The surface this binder covers is a mostly helical patch on a helix-turn-helix transcriptional regulator from Fastidiosibacteraceae, rich in charged and polar side chains.

The target: MSISKNKLSAAQAISEITGHLYFGDMVKSLRMCDNISQAEMARSIGISRQYLCNIESGERKADVELALKFAEYLKHPKEFFISRLLEDQLYTAGLDYTITLKAS

The starting antibody Fv: VH: EVKLVESGGDLVKPGGSLKLSCAASGFTFSNYEMSWVRQTPDKRLEWVATISKSGSNKYYPDSVKGRFTISRDNAKNTLYLQIDSLKSEDTAIYFCARDDDEAGMDYWGQGTSVTVSS VL: DIVMTQSPATLSVTPGDRVSLSCRASQTIGKMLHWYQQKSHESPRLLIKFAKTLESGIPSRFSGSGSGSDFTLSINSVEPEDVGVYYCQNDNGFVLTFGGGTKLEIK

Binder residues carry H: or L: for the heavy or light chain, target residues have no prefix, and numbering runs sequentially along each chain. Every structure and change in binding here is computed, not measured. Each candidate is built on the best design so far, the incumbent, and compared with it.

## H:K53G

H:Lys53, in CDR-H2, lies against Asn35 in a target loop and hydrogen-bonds to it. Does H:K53G weaken binding? Yes, the prediction is that it does. Glycine keeps no steady contact, and although L:Asp91 now presses against Arg49, that apparently cannot replace the hold on Asn35.

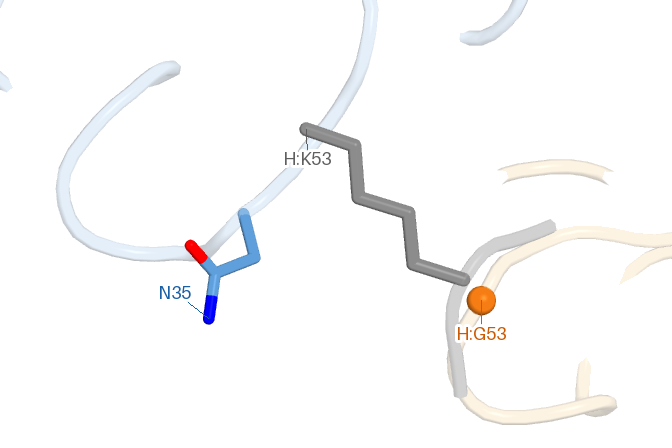
H:K53G beside Asn35, with the old side chain gray, the new one orange and the target blue. Dashes in these pictures mark polar contacts in a single prediction; the text counts only contacts that most of the models share.

## H:S30N and L:F94D

H:Ser30 only grazes Asn35, while L:Phe94 rests on Arg43 and hydrogen-bonds to it through its own backbone. Is the variant with H:S30N and L:F94D a stronger binder? No, it is predicted to be far weaker. It cannot be placed reliably on the target. Losing the ring against Arg43 is a plausible cause, but the edits are not separated.

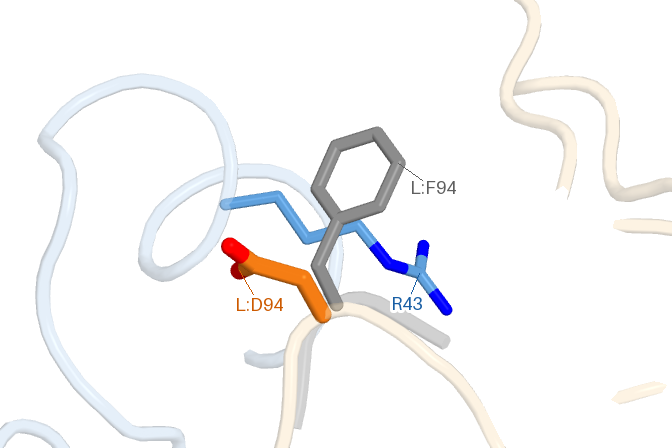
L:F94D with Arg43.

## H:Y59F

H:Tyr59 lies against the helical residues Glu40 and Arg43 and hydrogen-bonds to Ser44. How should H:Y59F rank against the incumbent in predicted binding? Above it, so the edit is carried forward. Phenylalanine keeps the packing and gives up the bond, while L:Asp91 settles against Arg49. Perhaps the hydroxyl's bond does not repay the cost of shedding water.

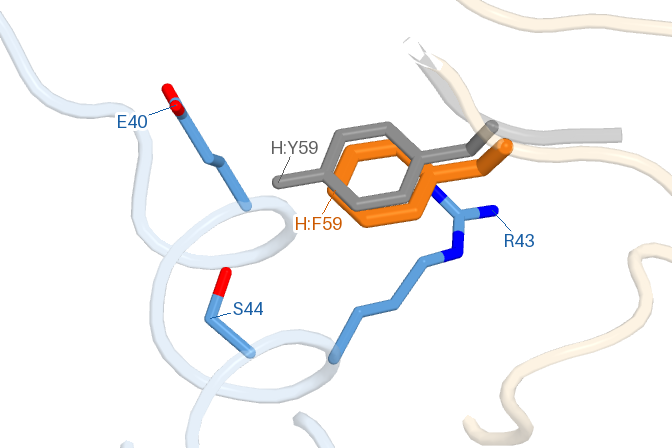
H:Y59F with Glu40, Arg43 and Ser44.

## L:T28D and L:M32F

In CDR-L1, L:Thr28 has no lasting contact, whereas L:Met32 covers Arg49, Gln50 and Cys53. Do L:T28D and L:M32F weaken binding? No, they are predicted to strengthen it, and both are kept.

L:Phe32 covers the same residues, L:Asp28 brushes Gln50, and H:Ser52 now meets Glu40. L:Lys31 loses its backbone bond to Gln50, and L:Phe50 and L:Asp91 stop packing against Arg49. A rigid ring may suit this patch better than flexible methionine, though either edit could be responsible.

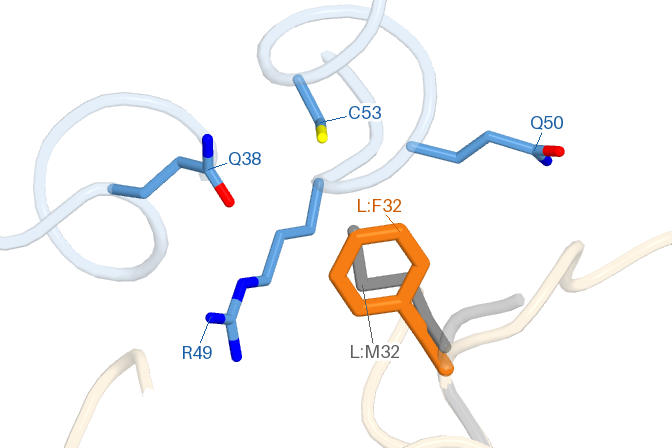
L:M32F with Gln38, Arg49, Gln50 and Cys53.

## H:S52N

H:Ser52 touches Glu40 without bonding to it. Is the H:S52N variant a stronger binder? Yes, stronger as modelled, and it becomes the incumbent. Asparagine keeps the contact and adds a hydrogen bond to Glu40, while H:Asn57 gains one to Ser44. The longer side chain probably brings a donor within reach of the carboxylate.

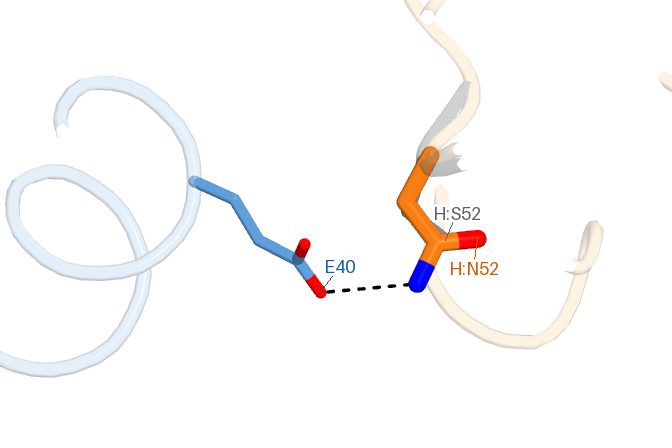
H:S52N with Glu40.

## L:F32Q

L:Phe32 spans Arg49, Gln50 and Cys53. Where should L:F32Q rank in computed binding? Below the incumbent. Glutamine holds only Arg49, and new packing of H:Trp47 on Arg43 and H:Asp101 on Arg49 does not compensate. Since methionine and phenylalanine both cover the whole patch, it seems to prefer a large nonpolar partner.

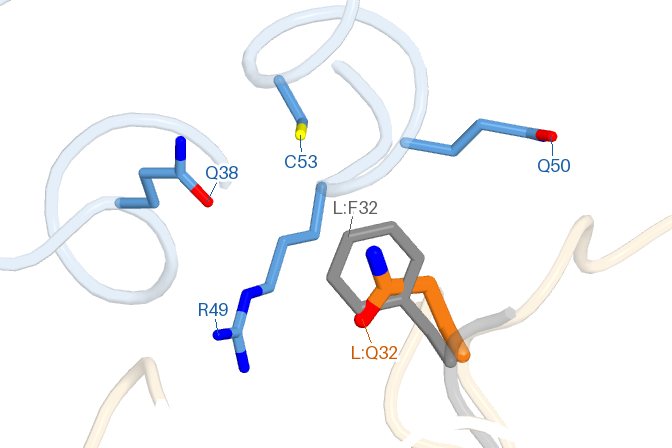
L:F32Q with Gln38, Arg49, Gln50 and Cys53.

## H:K58T

H:Lys58 sits between contact residues of CDR-H2 but has no steady target partner. Does H:K58T weaken binding? No, predicted binding looks unaffected, and the incumbent stays. Threonine finds no partner either, which likely explains why the lost charge matters so little.

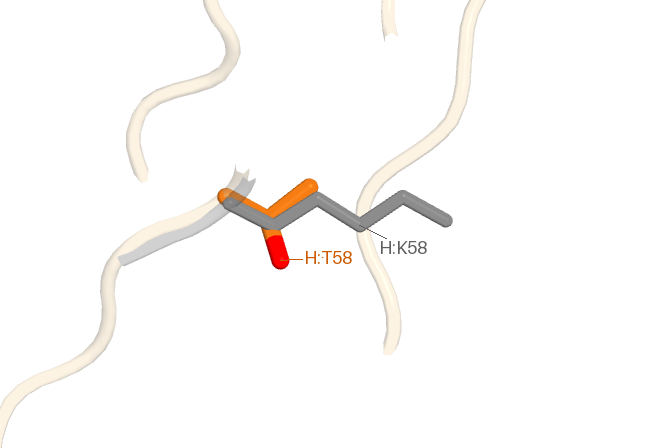
H:K58T, with no target residue near enough to draw.

## L:G30N

L:Gly30, in CDR-L1, just reaches Gln50. Is the L:G30N variant a stronger binder? No, it is expected to be weaker. Asparagine does pack against Gln50, so the contacts do not explain the loss. The loop may need glycine's small size or backbone freedom.

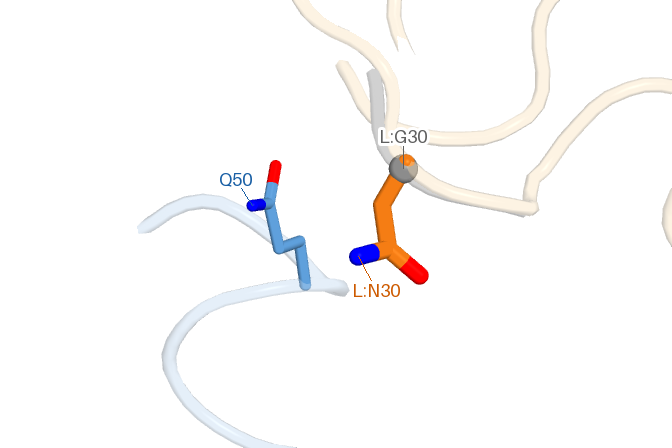
L:G30N with Gln50.

## H:N57Y

H:Asn57 hydrogen-bonds to Glu40 and Ser44. How should H:N57Y rank against the incumbent? Below it in predicted binding. Tyrosine loses those bonds and merely skims Glu40 and Tyr73. Its ring probably cannot put a polar group where the compact amide does.

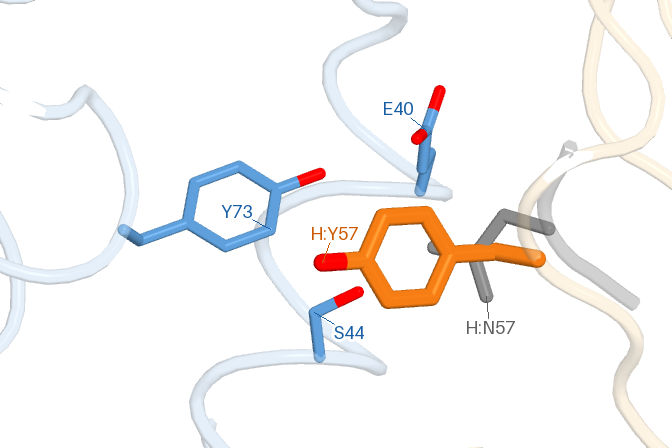
H:N57Y with Glu40, Ser44 and Tyr73.

## H:F59I and L:I29L

H:Phe59 rests on Glu40 and Arg43, and L:Ile29 has a glancing contact with Gln50. Do H:F59I and L:I29L weaken binding? Yes, greatly, in the prediction.

L:Leu29 still grazes Gln50, but H:Ile59 touches only Arg43. H:Asn57 loses its bonds to Glu40 and Ser44, and L:Phe94 its backbone bond to Arg43, although H:Glu33 gains a salt bridge with that arginine. This points toward the heavy-chain edit, but a paired change cannot settle the matter.

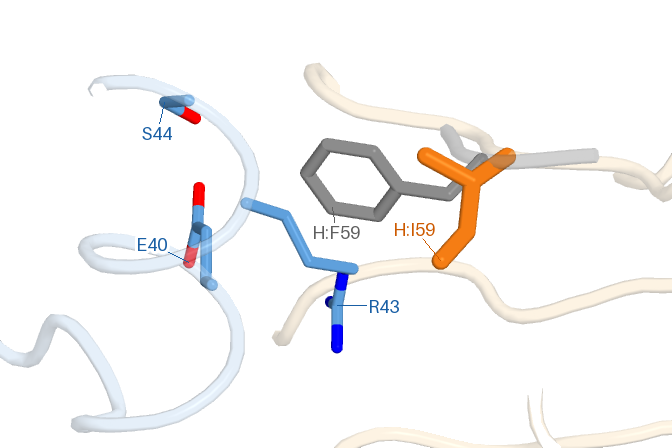
H:F59I with Glu40, Arg43 and Ser44.

## H:E33F and H:N52Y

H:Glu33 hydrogen-bonds to Ser37 but sits near the like-charged Glu40, which H:Asn52 touches and bonds to. Is the candidate with H:E33F and H:N52Y a stronger binder? No, it is modelled as much weaker. No dependable bound arrangement emerges. Bulky rings may crowd this polar site and forfeit its hydrogen bonds, outweighing any relief of repulsion.

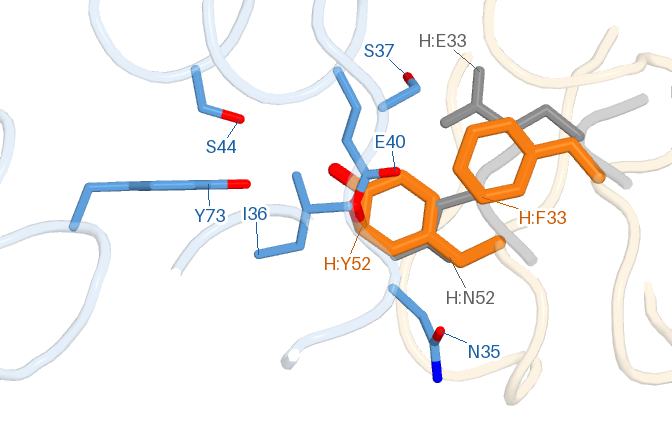
H:N52Y and H:E33F with target residues including Asn35, Ser37 and Glu40.

## L:G30L

L:Gly30 is still in place, lightly touching Gln50. Where should L:G30L rank in predicted binding? Far below the incumbent. The complex is too uncertain to read contacts from. With asparagine also unfavorable, the likelier trouble is replacing glycine at all, whatever the polarity.

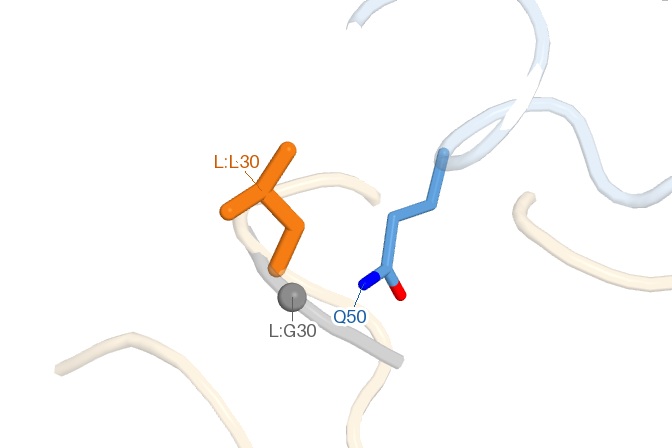
L:G30L with Gln50.

## L:N92D

L:Asn92, in CDR-L3, bonds backbone to backbone with Arg49 and also hydrogen-bonds to the main chain of Arg49 and Gln50. Does L:N92D weaken binding? No, computed binding looks about the same, and the edit is not kept. Aspartate preserves those bonds, and the backbone of L:Asp28 adds one to Gln50. Shape appears to matter more than charge here.

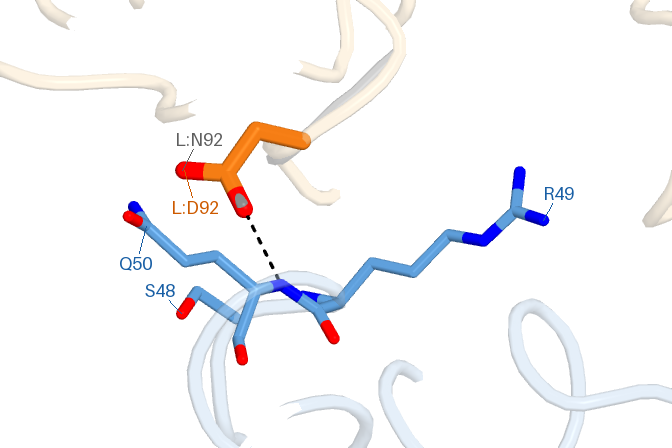
L:N92D with Ser48, Arg49 and Gln50.

## H:T50W and L:L96Q

H:Thr50 and L:Leu96 each scarcely reach Arg43. Is the variant with H:T50W and L:L96Q a stronger binder? No, it is predicted to bind about as well, so the incumbent stands.

H:Trp50 leans on Glu40, L:Gln96 hydrogen-bonds to Arg43, H:Trp47 meets Arg43, and H:Phe59 meets Ser44. However, H:Asp101 loses its salt bridge with Arg31, which may cancel the gains.

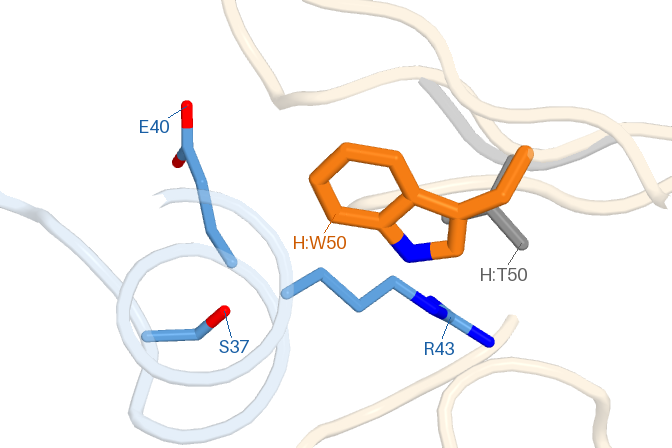
H:T50W with Ser37, Glu40 and Arg43.

## H:F59I

The ring of H:Phe59 lies across Glu40 and Arg43. How should H:F59I alone rank against the incumbent? Far below it in modelled binding.

Again isoleucine loses Glu40, H:Asn57 loses its bonds to Glu40 and Ser44, and L:Phe94 loses its bond to Arg43. That arginine instead pairs with H:Glu33 and H:Asn57, while L:Phe94 touches Gly46. This edit therefore does heavy damage without L:I29L. A flat ring, whether tyrosine or phenylalanine, probably supports the neighboring bonds in a way branched isoleucine cannot.

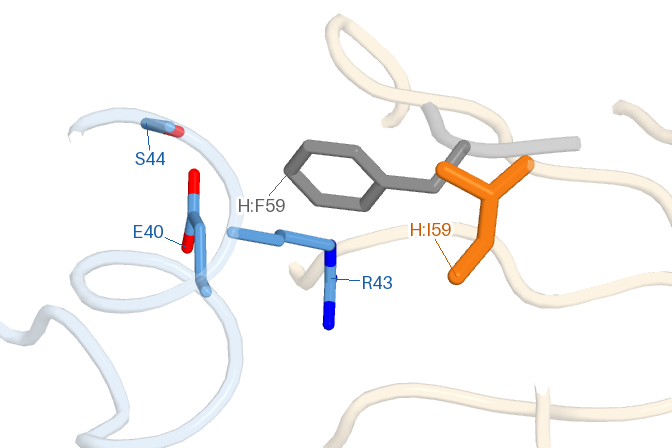
H:F59I with Glu40, Arg43 and Ser44.

## H:E33L and L:N92Q

H:Glu33 bonds to Ser37 close to Glu40, and L:Asn92 holds the backbone of Arg49 and Gln50. Do H:E33L and L:N92Q weaken binding? Yes, the predicted loss is large. The candidate finds no convincing position on the target. Leucine's side chain cannot bond to Ser37, and glutamine may be too long for its site, but their shares of the loss are unknown.

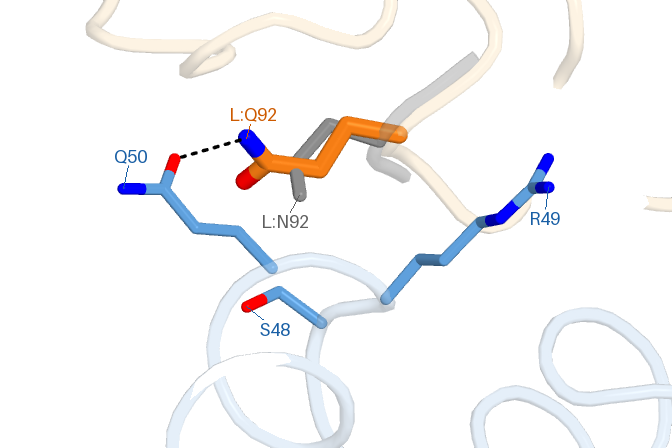
L:N92Q with Ser48, Arg49 and Gln50.

## What this target wants

The best design carries H:S52N, H:Y59F, L:T28D and L:M32F. It is predicted to bind far better than the start, with a confidently modelled interface.

Its sequence: VH: EVKLVESGGDLVKPGGSLKLSCAASGFTFSNYEMSWVRQTPDKRLEWVATINKSGSNKFYPDSVKGRFTISRDNAKNTLYLQIDSLKSEDTAIYFCARDDDEAGMDYWGQGTSVTVSS VL: DIVMTQSPATLSVTPGDRVSLSCRASQDIGKFLHWYQQKSHESPRLLIKFAKTLESGIPSRFSGSGSGSDFTLSINSVEPEDVGVYYCQNDNGFVLTFGGGTKLEIK

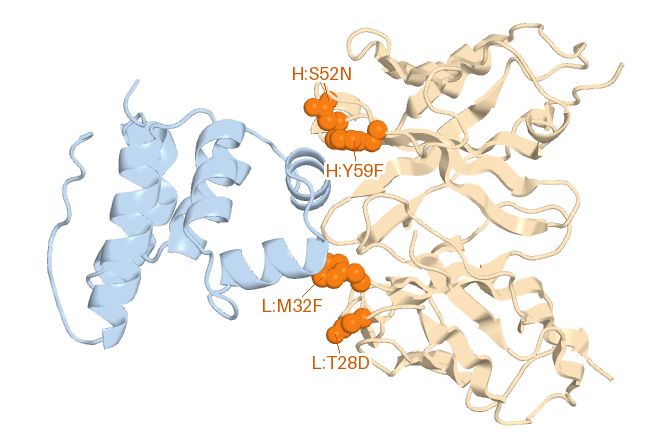
The final complex, with the target pale blue, the binder pale orange and side chains that differ from the start as orange spheres.

Along Glu40, Arg43 and Ser44, the predictions favor an aromatic ring at H:59, preferably phenylalanine, beside compact amides at H:52 and H:57. Over Arg49, Gln50 and Cys53, they favor a large nonpolar side chain such as L:Phe32, with either asparagine or aspartate at L:92 to hold the target's backbone. At Asn35, they prefer the reach of H:Lys53 to glycine.

The favored design also answers the target's arginines with acids: H:Asp101 pairs with Arg31 and Arg49, and L:Asp91 with Arg49, though neither is tested by an edit. H:Glu33 and L:Phe94 look worth keeping, on evidence from paired edits only.

The predictions argue against replacing L:Gly30, and against isoleucine at H:59, glutamine at L:32 or a bulky ring at H:57. Extra contacts alone do not ensure a gain, so each is best weighed against the packing and bonds it displaces.